Biochemist: Which surface does the binder cover on this SH3 domain-containing protein from Flavobacteriales?

The target is: MKIKLLKILEDYKTKYENPMVLNIGEKVKLGQEEKEEKWKGWIWAESATNQGWVPIQILALGEDNKTATILEFYSSKELNVKKGDLVEKIKSLNGWTWVKNLKTGNEGWIPDEIIG

The starting minibinder is: DEIERVRRRFRRRMSAMGITVLVHVSDNDYEFVTSDLDDEIKSIIVEFLEELQAAYDRERERRREQQ

A model of the two together, with the target as the first chain:
């Protein structure tokens, strides 16, 4: 059995207070793709109640490429972390890594720049 | 030295629970390959890494004082 742990190299504090949560089968309206090469693969999505960046890997595009159906549970939540924190590495997509703080149980995205 | 004592304590603790463990270290990445993995074992791994980090920080400060 494997567990991967990372030491955080740099503080990160999210700028977003209201993370988007999307369930399997939900429909979203698509906006613009992220312009920065390091974050290629994120696209703006609008749900019935919220909006935010979504990885293209979880989208089934509609016929007009203006809408999509969500293929798996997704949260846009970002995790606040401080230099020296230890976190479990769960998955990485498009320049971001979903981690878990094992002391608090909190999970969220952090940018790959702060983990080396 | 303190770093080696921290490592030995961790290995002894895992052995007492009948758990085999391999540790792979690359920069700031730590991968543990274990015969078993539950919340108690994860907690022990986190304790080990925190103790190890503290030991490295004390060694670094000791070397600075000798300069």

Structural biologist: It covers the target's first strand and a neighboring patch around Leu86, Glu88, Leu102 and Lys103. The binder's second strand pairs with the target's backbone, while its second helix lies across the patch. Residues numbered 28 to 57 here are the binder's, and all others are the target's. Structures and binding changes alike are computed predictions, not measurements.

Biochemist: Take E31D, V33W, K42S and E50Y. Val33 touches target Lys2, while Glu31, Lys42 and Glu50 form salt bridges with Lys2, Glu88 and Lys103, respectively.

Structural biologist: This variant is predicted to weaken binding greatly, and no reliable complex emerges. Disturbing several charge pairs together may be too costly.

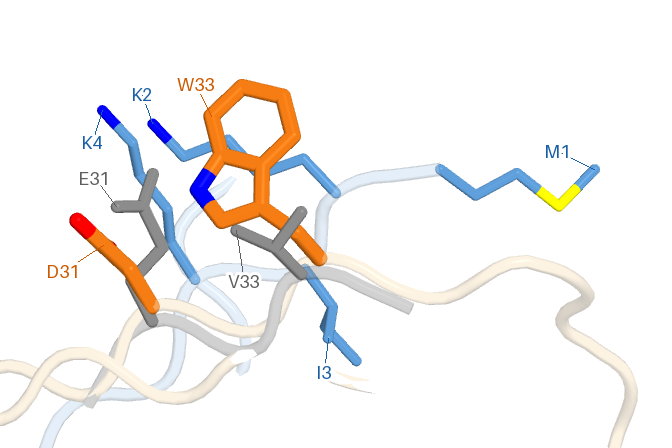
E31D and V33W beside target Met1 to Lys4, with old side chains gray, new ones orange and target residues blue. Here and below, any dashes link polar atoms that lie close in one sampled model; some don't hold up in repeat predictions, and the text doesn't count them.

Biochemist: What about D29V and L49V? Asp29, on the strand, touches target Leu6, and Leu49, on the helix, contacts Leu5 and Leu86.

Structural biologist: The pair is predicted to improve binding and becomes the working design. Val29 touches Lys4 as well as Leu6, Val49 keeps both leucine contacts, and Asn28 gains a hydrogen bond to the target's Ile115 backbone. Valine favors strands and plausibly suits a leucine neighbor better than aspartate does, though either substitution could be responsible.

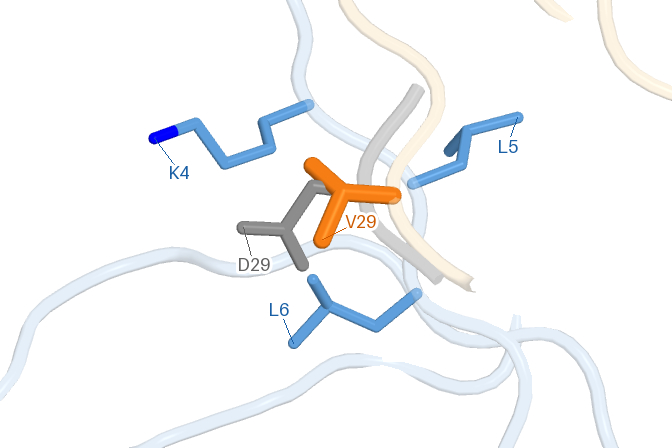
D29V beside target Lys4, Leu5 and Leu6.

Biochemist: Now Y30F, V33D, S35D and D36R. Tyr30 pairs with target Leu5 and rests against it. Val33 now only brushes Met1 and Lys2, loop residue Ser35 has no lasting contact, and Asp36 grazes Met1.

Structural biologist: Binding is predicted to strengthen, so all four join the working design. Phe30 keeps the Leu5 contacts, while Asp35 and Arg36 only skim Met1. Asp33 hydrogen-bonds to the Met1 backbone and lies against Lys2, which may secure that end of the strand, although its contribution isn't isolated.

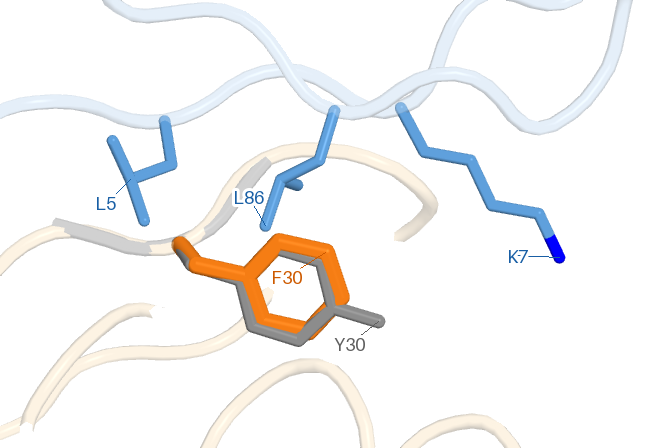
Y30F among target Leu5, Lys7 and Leu86.

Biochemist: And F30L with L37A? Phe30 sits against target Leu5, and Leu37, in the loop, covers Met1 and Ile3.

Structural biologist: They are predicted to impair binding severely. Ala37 still reaches both partners, but Leu30 keeps only its backbone bond, and Asn28 loses backbone pairing with Lys7 and packing against Lys7 and Leu9. Smaller side chains may leave the strand poorly seated.

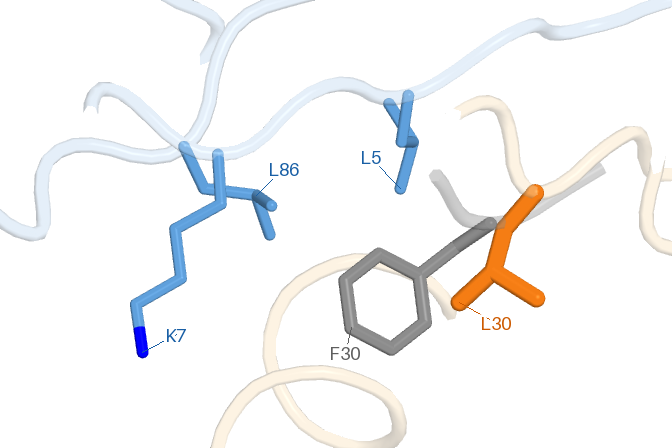
F30L near target Leu5, Lys7 and Leu86.

Biochemist: In D33W with T34E, both old residues hydrogen-bond to the target's Met1 backbone.

Structural biologist: Predicted binding weakens sharply, with no dependable placement of the binder. Tryptophan cannot accept hydrogen bonds as aspartate does, and threonine suits a strand better than glutamate; either could matter.

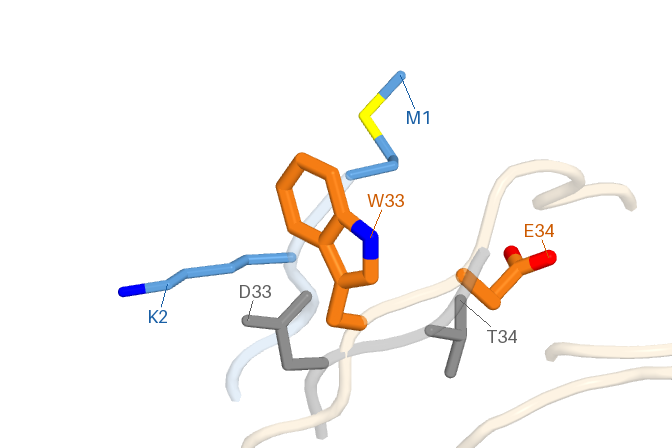
D33W and T34E beside target Met1 and Lys2.

Biochemist: Suppose F30L comes with D33F, replacing the ring on target Leu5 and the aspartate bonded to Met1.

Structural biologist: That is predicted to weaken binding substantially. Phe33 touches Lys2 without the Met1 bond, and Leu30 again loses packing against Leu5. Glu31 gains a salt bridge to Lys2, but the Asn28–Lys7 backbone bond and Lys42–Glu88 bridge disappear, suggesting loosening at both ends of the strand.

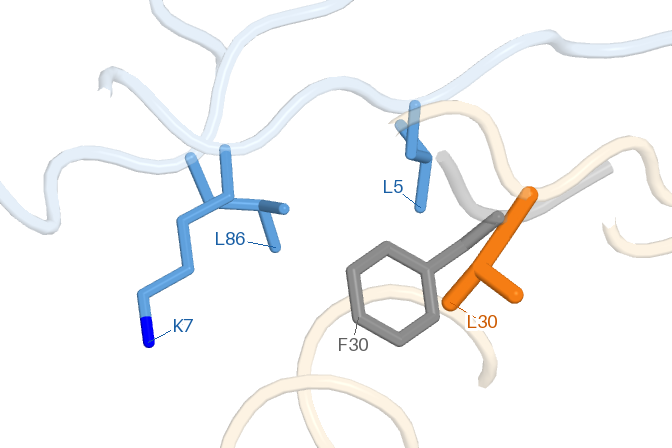
F30L with target Leu5, Lys7 and Leu86.

Biochemist: How do E31H, F32L, V49G and E50D fare? Glu31 touches target Lys4, Phe32 sits on Ile3, Val49 meets Leu5 and Leu86, and Glu50 pairs with Lys103.

Structural biologist: The combination is predicted to impair binding greatly, leaving the binder's position uncertain. Glycine removes a nonpolar contact and tends to destabilize helices, making it one suspect among several.

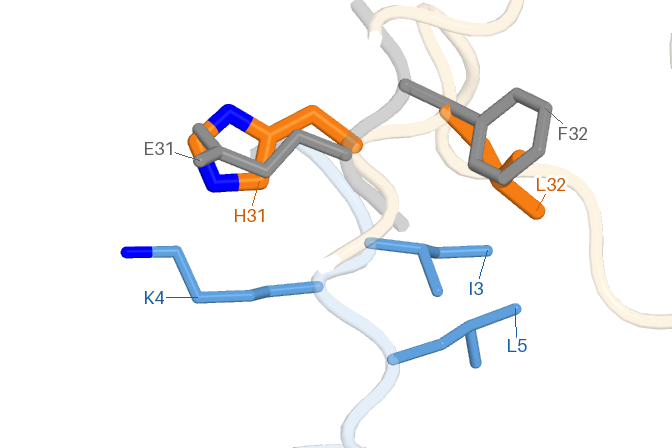
F32L and E31H near target Ile3, Lys4 and Leu5.

Biochemist: Consider V29Y, E31K, V46G and E50Q. Val29 touches target Lys4 and Leu6, Glu31 touches Lys4, Val46 meets Leu102, and Glu50 bridges to Lys103.

Structural biologist: Binding is predicted to weaken markedly. Tyr29 loses Leu6, Lys31 hardly reaches the target, Gly46 has no stable contact, and Gln50 forms no salt bridge. Lost packing and a less acidic face opposite target lysines probably both contribute.

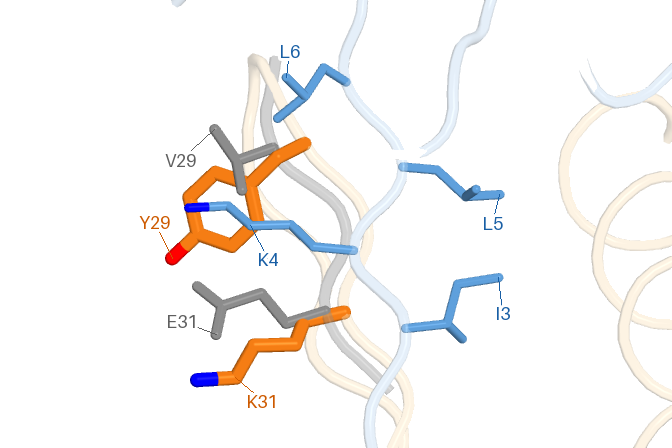
V29Y and E31K along target Ile3 to Leu6.

Biochemist: What of E50D and D57E? On the helix, Glu50 pairs with target Lys103, while Asp57 has no regular partner.

Structural biologist: Predicted binding is essentially unchanged, and the working design stays. Asp50 keeps the salt bridge and Glu57 stays clear of the target, so charge may matter more than length at position 50.

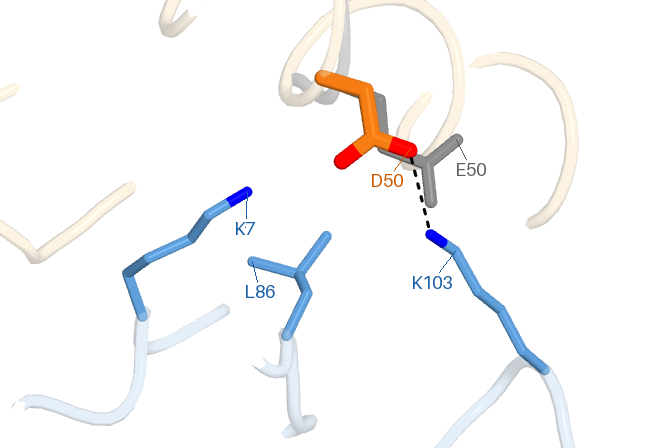
E50D with target Lys7, Leu86 and Lys103.

Biochemist: Next are F30I, D33Y, D35E and D57Y. Phe30 contacts target Leu5, Asp33 bonds to Met1, Asp35 grazes Met1, and Asp57 is free.

Structural biologist: These are predicted to impair binding heavily. Ile30 loses the Leu5 packing, Tyr33 loses the Met1 bond, and Asn28 no longer pairs with Lys7. Glu35 and Tyr57 add no contacts. Isoleucine, like leucine, seems unable to replace the ring's reach.

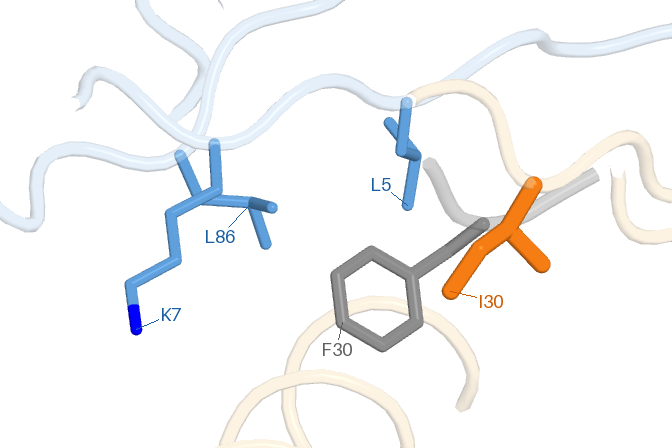
F30I beside target Leu5, Lys7 and Leu86.

Biochemist: And N28S, E31K, F32D and D57Y? Asn28 hydrogen-bonds to target Lys7 and Ile115, Glu31 touches Lys4, Phe32 covers Ile3, and Asp57 touches nothing consistently.

Structural biologist: The variant is predicted to weaken binding drastically and has no trustworthy pose. Aspartate against nonpolar Ile3 is a likely liability, as is lysine beside Lys4.

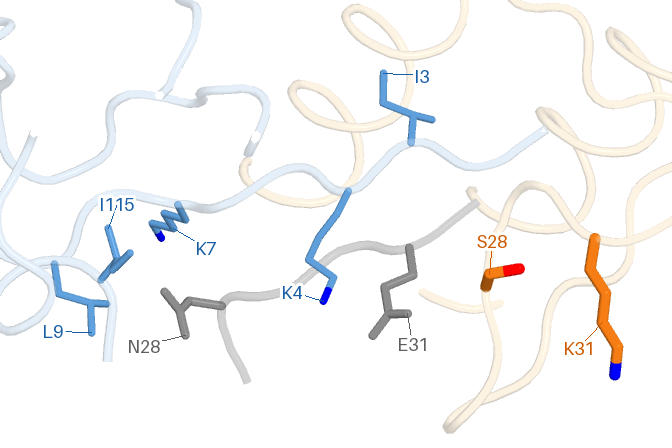
N28S and E31K, overlaid on the earlier design's pose, near target Ile3, Lys4, Lys7, Leu9 and Ile115.

Biochemist: Take F30Y, E31N, L37Q and K42R. The old residues contact target Leu5, Lys4, Met1 and Glu88, respectively, and the last two also touch Ile3.

Structural biologist: Together they are predicted to impair binding. Gln37 adds a hydrogen bond to Met1, and Arg42 keeps the Glu88 bridge while reaching Leu102. However, Tyr30 and Phe32 lose their packing, and Asn31 only brushes the target. The polar gains apparently don't offset looser packing along the strand.

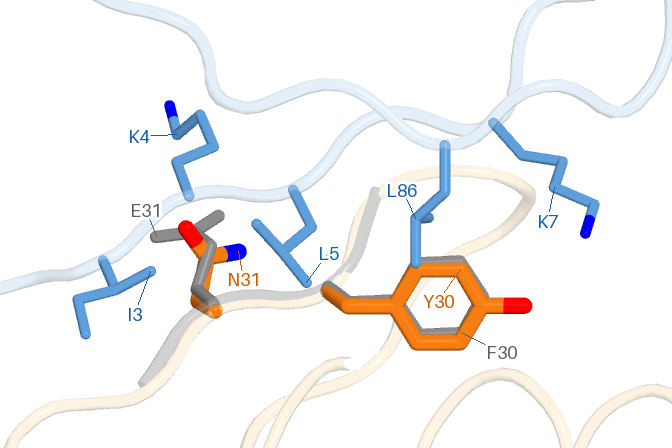
F30Y and E31N with target Ile3, Lys4, Leu5, Lys7 and Leu86.

Biochemist: What happens with N28Q, F30Y, F32L and V49I? Asn28 bonds to target Lys7 and Ile115, Phe30 and Val49 touch Leu5, and Phe32 touches Ile3.

Structural biologist: Conservative as they look, they are predicted to weaken binding greatly. Gln28 reaches Gly116 but loses asparagine's side-chain bonds to the Lys7 and Ile115 backbone. The other three keep their partners, so the contacts explain the drop only partly.

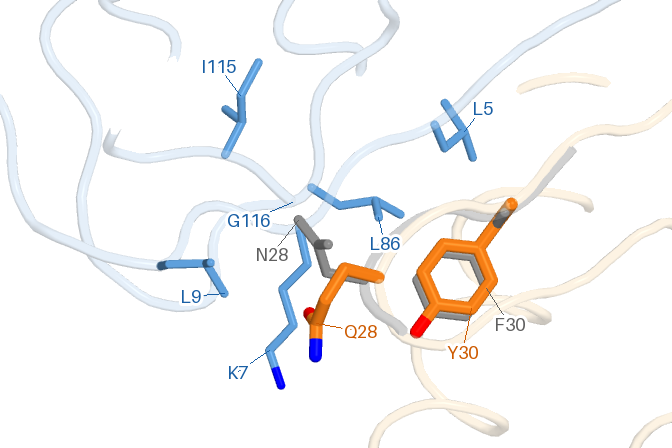
N28Q and F30Y among target Leu5, Lys7, Leu9, Leu86, Ile115 and Gly116.

Biochemist: How about L37R and I45Q? Leu37 covers target Met1 and Ile3, and Ile45, on the helix, lightly touches Ile3 and Leu5.

Structural biologist: The pair is predicted to impair binding considerably. Arg37 keeps its contacts and gains a salt bridge to Glu88, while Gln45 remains peripheral and Val49 loses Leu5. Polar groups may sit badly at this nonpolar patch despite the added bridge.

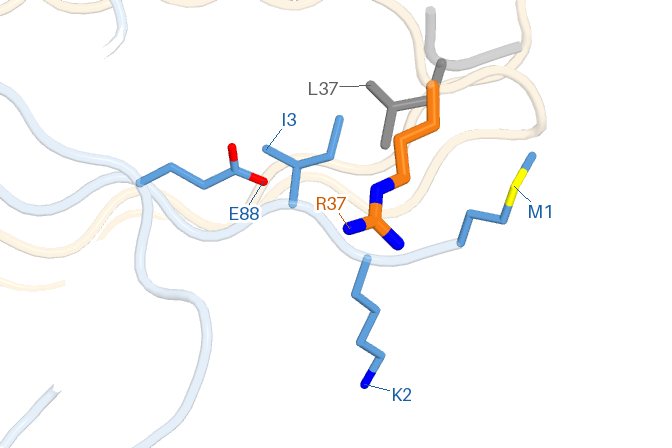
L37R near target Met1, Lys2, Ile3 and Glu88.

Biochemist: Then I45R with V49I? Ile45 skims target Ile3 and Leu5, and Val49 rests on Leu5 and Leu86.

Structural biologist: Binding is predicted to weaken steeply, with no convincing complex. Arginine could bring charge into nonpolar surroundings, though isoleucine's contribution can't be separated.

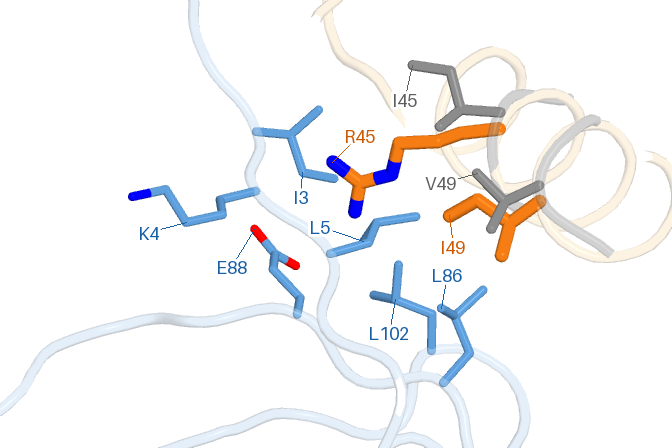
V49I and I45R, overlaid on the earlier design's pose, with target Ile3, Lys4, Leu5, Leu86, Glu88 and Leu102.

Biochemist: Consider V29K, E31R, F32K and D57N. The first three lie along target Leu6, Lys4 and Ile3, while Asp57 has no partner.

Structural biologist: They are predicted to impair binding severely, and the pose is unresolved. A positive strand would likely repel the target's lysines while giving up nonpolar packing.

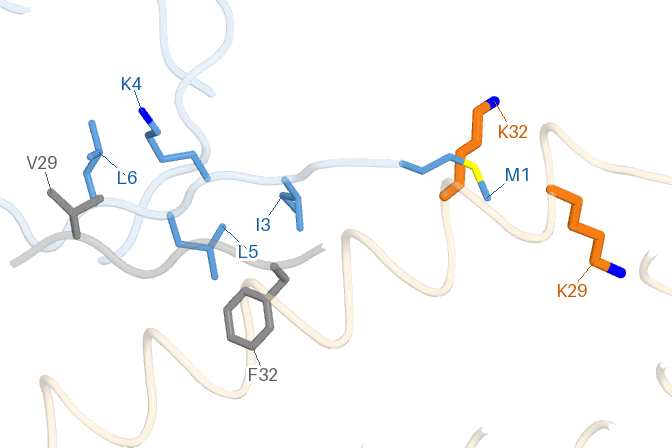
V29K and F32K, overlaid on the earlier design's pose, beside target Met1 and Ile3 to Leu6.

Biochemist: And R36K with V46R? Arg36 grazes target Met1, and Val46 meets Leu102.

Structural biologist: This variant is predicted to weaken binding greatly, with no settled arrangement. R36K preserves charge, so a bulky cation near Leu102 and Lys103 seems the likelier cause.

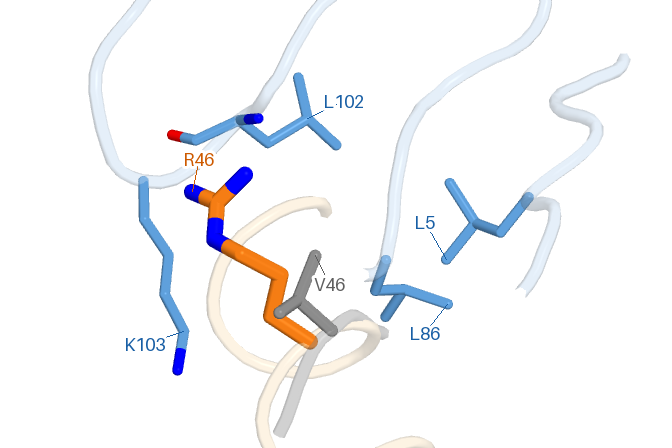
V46R, overlaid on the earlier design's pose, near target Leu5, Leu86, Leu102 and Lys103.

Biochemist: What about F32Y and I45N? Phe32 pairs with and covers target Ile3, and Ile45 brushes Ile3 and Leu5.

Structural biologist: These are predicted to impair binding strongly, and the binder cannot be placed reliably. Both add polarity near Ile3, possibly disturbing the interface or the binder's own core.

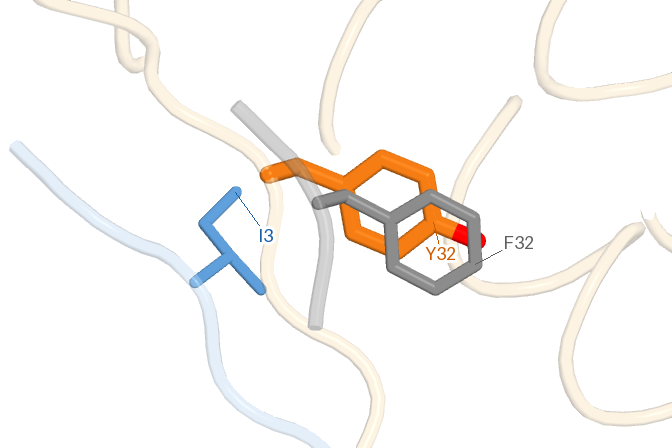
F32Y beside target Ile3.

Biochemist: Which design comes out best overall?

Structural biologist: The one carrying D29V, Y30F, V33D, S35D, D36R and L49V. It is predicted to bind far better than the start, with a confidently modelled interface.

Its sequence is: DEIERVRRRFRRRMSAMGITVLVHVSDNVFEFDTDRLDDEIKSIIVEFVEELQAAYDRERERRREQQ

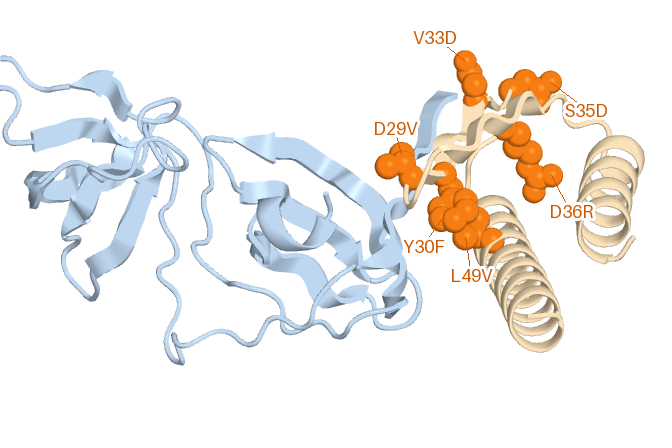
The final complex, with the target pale blue, the binder pale orange and side chains that differ from the start as orange spheres.

Biochemist: So what does this target want from a binder?

Structural biologist: The predictions favor backbone pairing from binder positions 28, 30, 32 and 34 to target Lys7, Leu5, Ile3 and Met1, with Asn28 and Asp33 adding hydrogen bonds at either end. They favor phenylalanines at 30 and 32 against Leu5 and Ile3, and aliphatic side chains at 29, 37, 45, 46 and 49. Around that nonpolar center, they favor Glu31 beside Lys4, a positive residue at 42 for Glu88, and either acid at 50 for Lys103.

They disfavor positive charges facing the target's lysines, aromatics at 33, polar groups at 32 or 45, and glycine in the helix. Since every variant combines substitutions, these preferences for individual positions remain inferences.